Side-chain changes in an antibody Fv designed against UPF0102 protein BR63_06075

The target is UPF0102 protein BR63_06075, from Bacillota: MDRKRMGQVAEEAAVHYLKHQGYQILERNYRSPLGEIDIIAEDRNTLVFIEVRSRQGTRFGLPQETVNWAKQQKVKRIATHYLKTKNAWKKACRFDVVGILFNEEGEVKSLELIRDAF

The starting binder is an antibody Fv: VH: EVQLVQSGAEVKKPGASVKVSCKASGYTFTDYRMHWVRQAPGQGLEWIGGINLKRGRTKYRQKFQGRVTMTADTSTSTVYMELSSLRSEDTAVYYCARDKPPSAPYYLGRALDVWGQGTLVTVSS VL: DVQVTQSPSSLSASVGDRVTITCRSSQSTGKIIRFVFISWYLHKPGKAPQLLIYEDTNRASGVPDRFSGSGSGTDFTLTISSLQPEDFATYYCMQSWDGSLTFGQGTKVEIK

Structure prediction before any mutation:
């Protein structure tokens, strides 16, 4: 499945580049009763919840534009669940987005990190 | 064993066109992309454009859009670059260079791993 | 167009010196970080450029281990740990983004 493989490549790319930015990856594909968070990491002393978005082809719209208000609230609720589970309520928290565009050949066309995206 | 061999030096007058060839050997021609890069006297390297040999797609630096055409002949494993409406500022050594495929699917970047010997194009009246 | 700024534009060094050249991408703005890859090239007059480093840190085949690349995001460094006589040349970084290539302006390394 090209779409599923694209999602796997996008997550691998996100992890690779986040590590190069000094992030420490704590969790991948964190699951809760409320849903999933793609990546949970630490950036210095800040706990970062990271959504990976990807698109293919020439259609308009940046990948990060697909994180609407409802999705943002869902991610925040899942993050609260994580904080409670890990007893980490006192840590500073941040929400980042990694946007990845693929060309029609399945190659990465662009990759952006938006820090403190919501 | 991988080689890129370019055509010989050219002298042209302003307003003319030049077509430089680059013959590839020692590898599967269509598996790699090909780029053209020039260096004018006293200047740095300047990317002109590239061609995806599997798709036949070209991409040119905006500065050259409308004046450059890149083509290929797969039967002879040869890439051509034609630059029209020549000016004295186009005097340069022109290189073809092979685009190294990324080592993993999530790498963005390309690198030019094999270069031709260069072709001096002189534009003078 | 995207620009890549190389520093310094020239330097003088002796055989055995450690040399550091930096390359900075202008793609990133504000809180948005645009990831790019950098490759490094050596170029001598009358010769074709030679690939030294690709994908930021990987040495090309046949390149001596005195050459190393480092950096992430927007700032990248080429280091020559012990300069040899054959290393006096002009060095270029190159950024690749969305199928377009952009060279830095070059760094000329001259004998002191």
């Amino acid at each position: 499945m090209d779409r599923k493989r694209m999602g796997q490549v996008a997550e691998e790319a996100a992890v690779h580049y986040l590590k190069h930015q000094g992030y420490q990856i704590l969790e991948r594909n964190y699951r809760s009763p409320l849903g999933e968070i793609d990546i949970i990491a630490e950036d210095r002393n800040t706990l970062v919840f990271i959504e990976v978005r990807s698109r293919q082809g020439t259609r308009f719209g940046l990948p990060q534009e697909t994180v609407n208000w409802a999705k943002q609230q869902k991610v925040k609720r899942i993050a609260t669940h994580y904080l409670k589970t890990k007893n980490a309520w006192k840590k500073a928290c941040r929400f980042d987005v990694v946007g990845i565009l693929f060309n029609e050949e399945g190659e990465v066309k662009s990759l952006e990190l938006i820090r403190d995206a919501f | 064993e991988v080689q890129l061999v370019q055509s010989g030096a050219e002298v042209k007058k302003p307003g003319a066109s030049v077509k430089v060839s680059c013959k590839a050997s020692g590898y599967t021609f269509t598996d790699y992309r090909m780029h053209w890069v020039r260096q004018a006297p006293g200047q740095g390297l300047e990317w002109i454009g590239g061609i995806n040999l599997k798709r036949g797609r070209t991409k040119y630096r905006q500065k050259f859009q409308g004046r450059v055409t890149m083509t290929a002949d797969t039967s002879t494993s040869t890439v051509y670059m034609e630059l029209s409406s020549l000016r004295s500022e186009d005097t340069a050594v022109y290189y073809c260079a092979r685009d190294k495929p990324p080592s993993a699917p999530y790498y963005l970047g390309r690198a030019l791993d094999v270069w031709g010997q260069g072709t001096l194009v002189t534009v003078s009246s | 167009d995207v620009q890549v700024t190389q520093s310094p534009s020239s330097l003088s060094a002796s055989v055995g010196d450690r040399v550091t050249i930096t390359c900075r991408s202008s793609q990133s703005t504000g809180k948005i970080i645009r990831f790019v890859f950098i490759s490094w090239y050596l170029h001598k007059p009358g010769k074709a450029p030679q690939l030294l480093i690709y994908e930021d840190t990987n040495r090309a085949s046949g390149v001596p281990d005195r050459f190393s690349g480092s950096g992430s995001g927007t700032d990248f460094t080429l280091t020559i740990s012990s300069l040899q006589p054959e290393d006096f040349a002009t060095y270029y970084c190159m950024q690749s983004w969305d199928g377009s290539l952009t060279f830095g302006q070059g760094t000329k390394v001259e004998i002191k």

Heavy-chain residues carry the prefix H:, light-chain residues L:, and target residues none. Numbering runs sequentially along each chain.

The site includes a helical face from Glu12 to Gln21, a strand from Lys109 to Ile114, and an acidic loop bearing Glu105 and Glu107. CDR-L1 pairs with the strand through backbone hydrogen bonds, and both it and CDR-H3 lay side chains against the helix. Heavy-chain arginines face the acidic loop. All the structures here are predicted by computer, and every outcome comes from scoring their interfaces rather than from measurement.

The first trial is L:Ile33Leu, in CDR-L1. The isoleucine rests against Gln21, Leu113 and Arg115, and its backbone pairs with that of Leu113. Predicted binding is essentially unchanged, so the start remains the parent sequence, the best design so far on which each change is made. Leucine keeps the backbone bond but packs only against Gln21, which suggests that the other side-chain contacts add little.

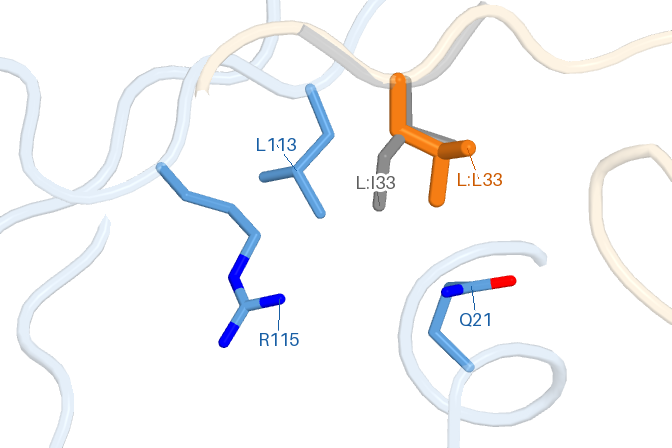
L:Ile33Leu is shown with Gln21, Leu113 and Arg115, the old side chain in gray, the new one in orange and the target's residues in blue. Dashes in these pictures mark polar contacts in a single prediction; some don't hold up in repeat predictions, and the text doesn't count them.

H:Tyr107Leu replaces a CDR-H3 tyrosine that lies against His16. The variant is superior by the score and becomes the parent sequence. Leucine still touches His16, and the backbone of neighboring H:Leu108 gains a hydrogen bond to Tyr17. The smaller side chain may let the loop settle more favorably against the helix.

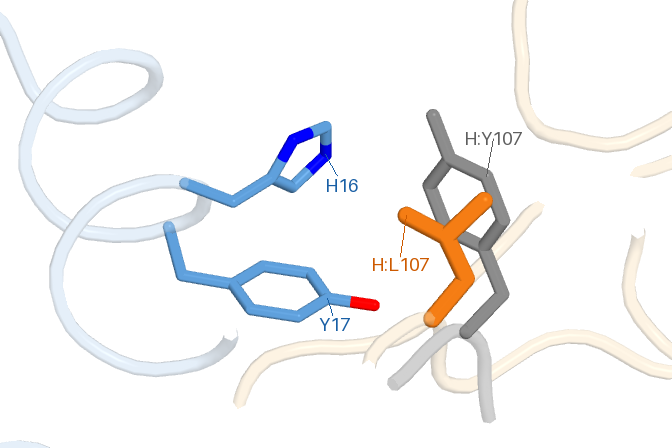
H:Tyr107Leu is shown with the target's His16 and Tyr17.

Also in CDR-H3, H:Arg110Lys alters a residue that forms a salt bridge with Glu107. The two versions are about level by the score, and the arginine stays. Lysine makes the same bridge, although H:Arg55 loses its own with Glu105. Either positively charged side chain seems able to serve here.

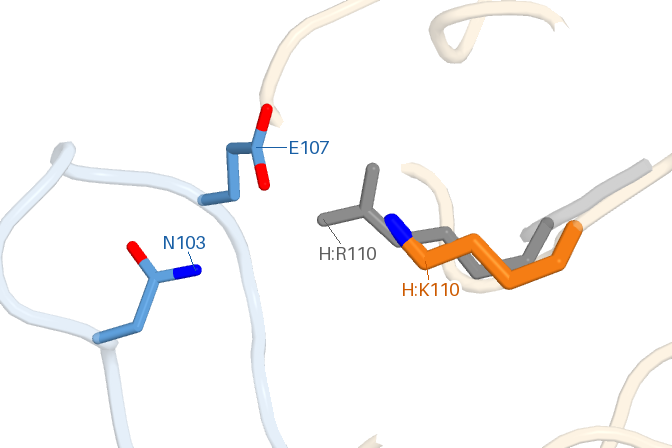
H:Arg110Lys is shown with the target's Asn103 and Glu107.

In CDR-H1, H:Arg33Tyr exchanges an arginine that forms salt bridges with Glu105 and Glu107. Predicted binding is stronger, and the change joins H:Tyr107Leu in the parent sequence. Tyrosine gives up the bridges and hydrogen-bonds to Asn103, while H:Pro102 comes into contact with Glu107. Charged groups pay a price for shedding water, so with other arginines already serving this loop, a neutral polar ring may be the better fit.

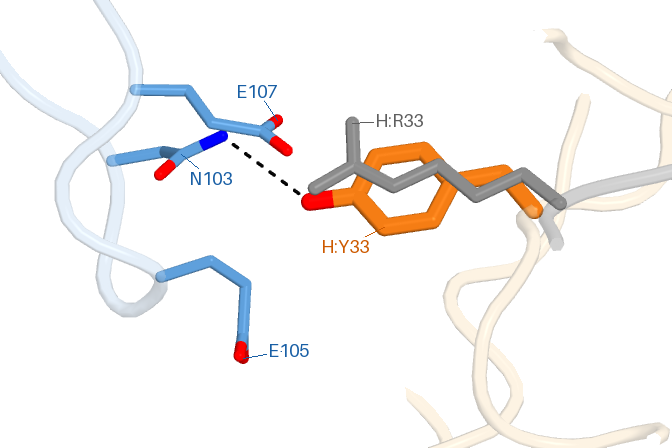
H:Arg33Tyr is shown with the target's Asn103, Glu105 and Glu107.

H:Tyr106Thr concerns the CDR-H3 tyrosine that lies across Glu12, Ala13 and His16. It is inferior by the score and is not kept. Threonine touches Val9, Glu12 and Ala13 but does not reach His16. The contact with Val9 apparently cannot make up for a broad ring spanning the helix surface.

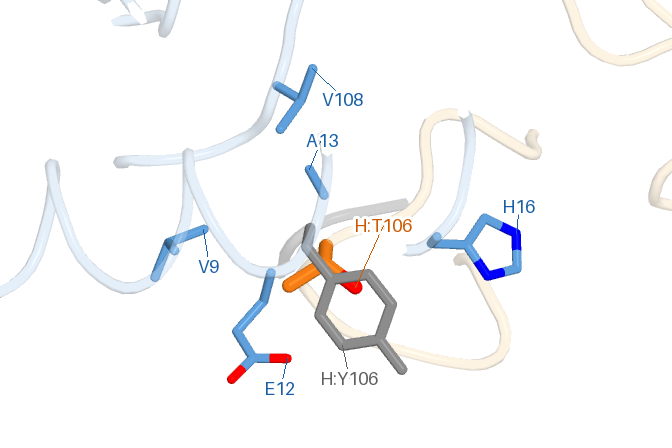
H:Tyr106Thr is shown with the target's Val9, Glu12, Ala13 and His16.

Back in CDR-L1, L:Lys31Val replaces a lysine that packs against Arg115 and Asp116 and hydrogen-bonds to the backbone of each. The variant is far inferior by the score, and the lysine stays. No reliable bound arrangement is predicted, so the valine's contacts are unknown. A short, branched side chain may be unable to support the interactions just past the end of the strand.

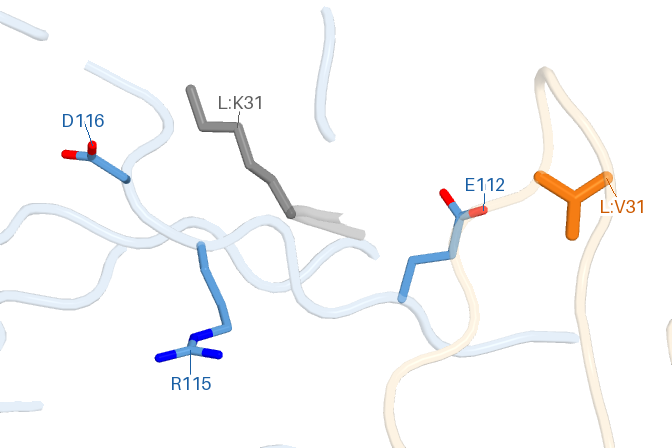
L:Lys31Val is overlaid on the parent's pose, with the target's Glu112, Arg115 and Asp116.

L:Arg34Ser changes an arginine that lies against Glu112 and forms a salt bridge with it. Predicted binding is much weaker, leaving the parent sequence as it is. The variant cannot be placed on the target with confidence. Serine has neither the reach nor the charge of arginine, and losing the pairing with Glu112 is a plausible cause.

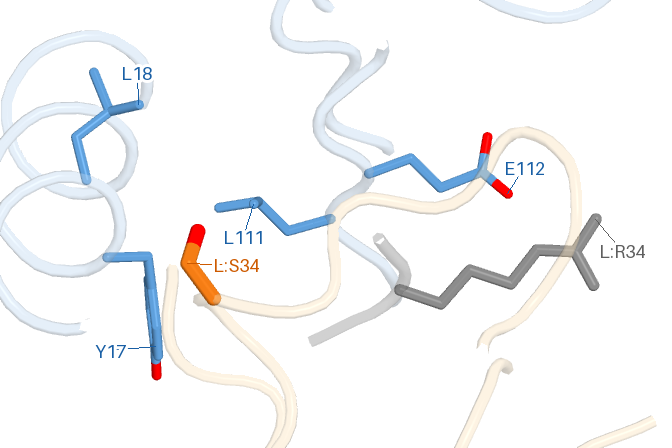
L:Arg34Ser is overlaid on the parent's pose, with the target's Tyr17, Leu18, Leu111 and Glu112.

H:Pro101Tyr replaces a CDR-H3 proline that only grazes Glu107. By the score it is far inferior, and it is set aside. The way this variant would sit on the target is uncertain, and the proline's slight contact does not explain the result. Proline restricts the backbone, so it may hold the loop in shape, or there may be no room for tyrosine.

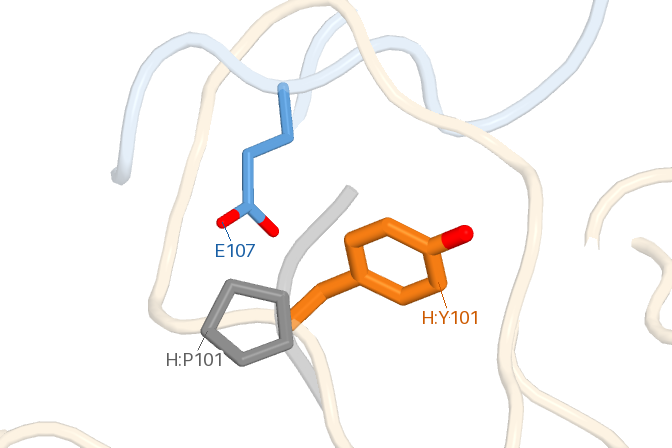
H:Pro101Tyr is overlaid on the parent's pose, with the target's Glu107.

L:Arg34Phe returns to the arginine paired with Glu112. This variant is far inferior to the parent sequence by the score, so the arginine remains. The prediction offers no trustworthy complex to inspect. Since a large hydrophobic ring fares as poorly as a small polar group, the position probably depends on a positive charge that can reach Glu112.

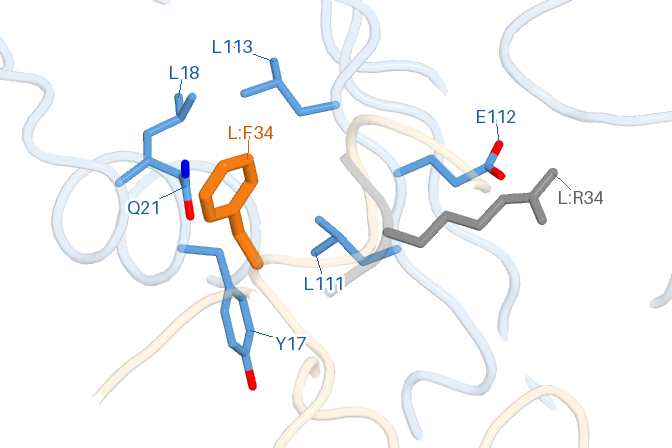
L:Arg34Phe is overlaid on the parent's pose, with target residues including Tyr17, Leu111, Glu112 and Leu113.

Next door, L:Phe35Asp replaces a ring that contacts Tyr17 and Gln21 on the helix and Leu111 and Leu113 on the strand, while its backbone pairs with Leu111. Predicted binding is far weaker, and the change is dropped. The variant has no dependable modelled placement. A likely reason is the cost of putting a negative charge into a largely hydrophobic patch while removing the ring that covers it.

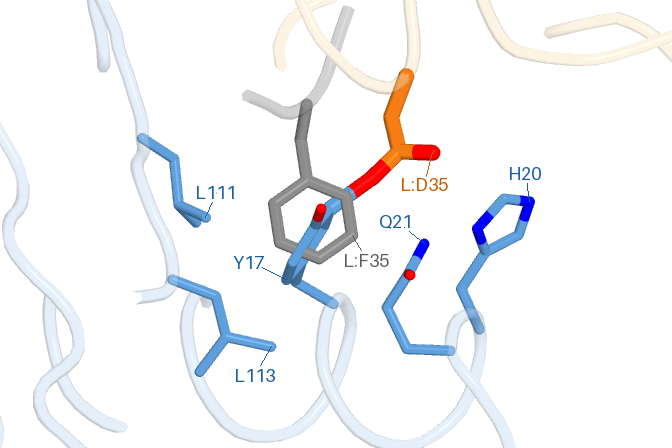
L:Phe35Asp is shown with the target's Tyr17, His20, Gln21, Leu111 and Leu113.

L:Phe35Trp puts a larger aromatic group in place of the same phenylalanine between helix and strand. The result is far inferior by the score and is not carried forward. Tryptophan keeps Tyr17, Leu111 and the backbone bond, but trades Gln21 and Leu113 for His16, Leu18 and His20. Elsewhere H:Tyr33 gains a hydrogen bond to Glu107, but H:Arg55 loses a salt bridge with Glu104, and packing is lost between H:Pro102 and Glu107 and between L:Lys31 and Arg115. Such scattered effects suggest that the bigger ring shifts the whole Fv.

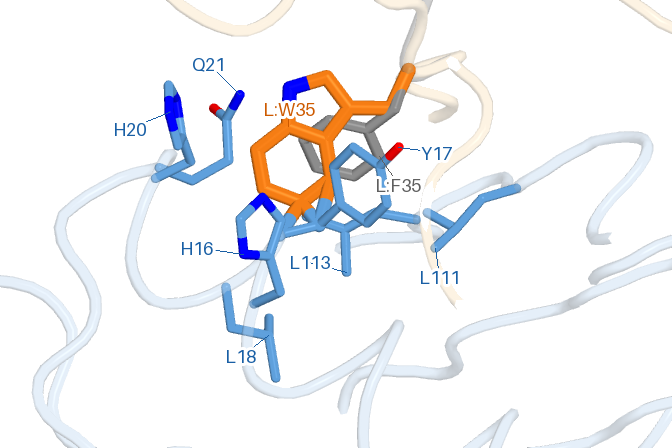
L:Phe35Trp is shown with the target's His16, Tyr17, Leu18, His20, Gln21, Leu111 and Leu113.

H:Tyr106Leu revisits the tyrosine over Glu12, Ala13 and His16. Predicted binding is much weaker, and the parent sequence stands. Leucine touches only Glu12 and Ala13, and the packing of L:Lys31 against Arg115 and of L:Trp97 against Leu111 also disappears. Like threonine, leucine misses His16, so hydrophobic character without the ring's reach seems insufficient.

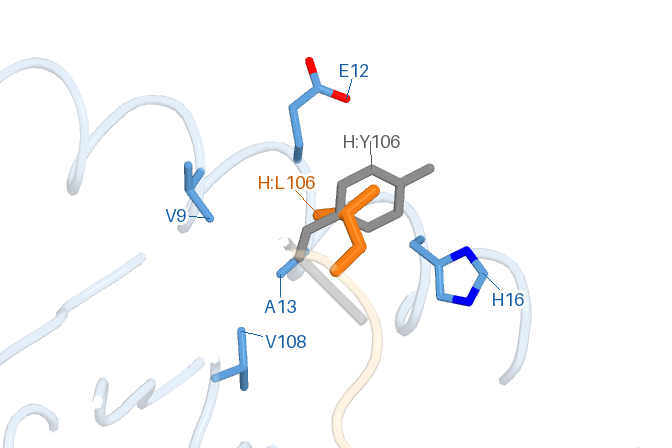
H:Tyr106Leu is shown with the target's Val9, Glu12, Ala13 and His16.

L:Phe37Thr changes a CDR-L1 phenylalanine that leans on Tyr17. This variant is superior by the score and becomes the parent sequence. Threonine still touches Tyr17, and L:Lys31 no longer packs against Asp116. The contacts do not account for the gain, though a smaller side chain might ease crowding near Tyr17.

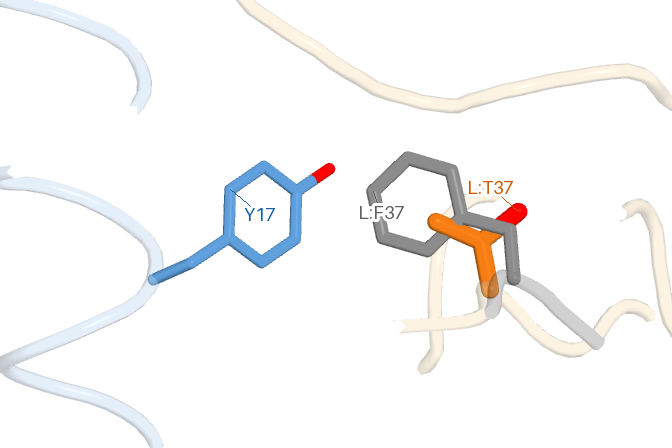
L:Phe37Thr is shown with the target's Tyr17.

H:Tyr106Gln places a flexible polar side chain where tyrosine meets Glu12, Ala13 and His16. By the score it is far inferior, so tyrosine is retained. Glutamine touches only Ala13, while H:Leu108 stops packing against Tyr17 and L:Phe35 parts from Gln21 and Leu113. The tyrosine ring may help seat nearby residues as well as cover the helix itself.

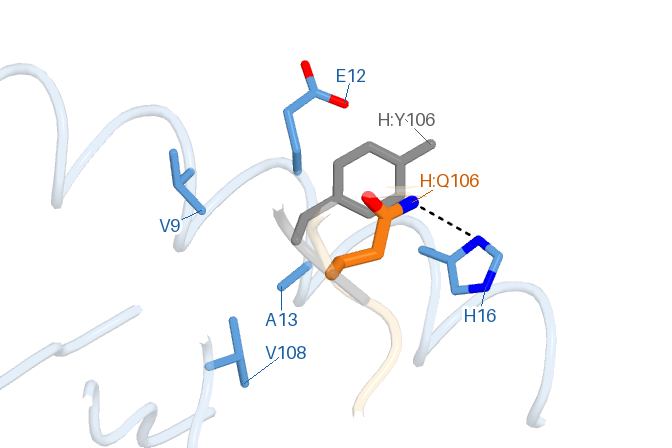
H:Tyr106Gln is shown with the target's Val9, Glu12, Ala13 and His16.

L:Phe35Gln substitutes a neutral amide for the ring that touches Tyr17, Gln21, Leu111 and Leu113. Predicted binding is far weaker, and phenylalanine stays. Glutamine retains Tyr17, Leu111 and the backbone bond but loses Gln21 and Leu113. Tyr17 also loses its packing and hydrogen bond with H:Leu108 and its contact with L:Thr37. Taken with aspartate and tryptophan, this suggests that both the size and the nonpolar surface of phenylalanine matter.

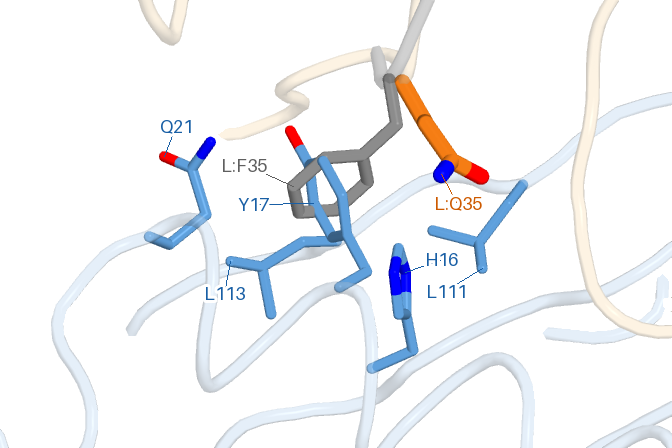
L:Phe35Gln is shown with the target's His16, Tyr17, Gln21, Leu111 and Leu113.

The best design overall is H:Arg33Tyr + H:Tyr107Leu + L:Phe37Thr. It is far superior to the start by the score, and its interface is predicted with confidence. In this model H:Tyr33 hydrogen-bonds to Glu107 rather than Asn103, so its exact partner is uncertain.

Its sequence is: VH: EVQLVQSGAEVKKPGASVKVSCKASGYTFTDYYMHWVRQAPGQGLEWIGGINLKRGRTKYRQKFQGRVTMTADTSTSTVYMELSSLRSEDTAVYYCARDKPPSAPYLLGRALDVWGQGTLVTVSS VL: DVQVTQSPSSLSASVGDRVTITCRSSQSTGKIIRFVTISWYLHKPGKAPQLLIYEDTNRASGVPDRFSGSGSGTDFTLTISSLQPEDFATYYCMQSWDGSLTFGQGTKVEIK

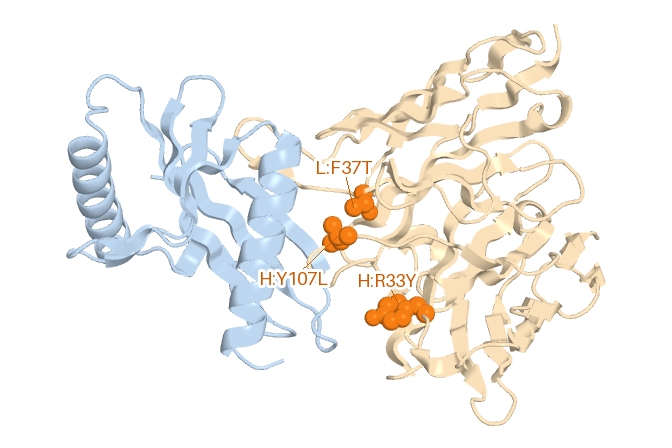
The whole final complex is shown with the target in pale blue, the binder in pale orange and the side chains that differ from the start as orange spheres.

Against this target, the predictions favor a CDR-L1 that pairs with the backbone of Leu111, Leu113 and Arg115. That loop does best with L:Phe35 between helix and strand, L:Arg34 opposite Glu112 and L:Lys31 beside Arg115. In CDR-H3 they favor the ring of H:Tyr106 reaching from Glu12 to His16, the backbone of H:Leu108 bonded to Tyr17, and H:Pro101 despite its slight contact. The acidic loop is met by positive charges from H:Arg55, H:Arg57 and H:Arg110, with neutral hydrogen bonding from H:Tyr33 and H:Asn52.

The predictions also prefer the smaller H:Leu107 and L:Thr37 to the aromatic residues they replace, and they tolerate leucine at L:33 and lysine at H:110. They argue against shorter or nonaromatic side chains at H:106, a polar, charged or larger one at L:35, an uncharged one at L:34, valine at L:31 and tyrosine at H:101.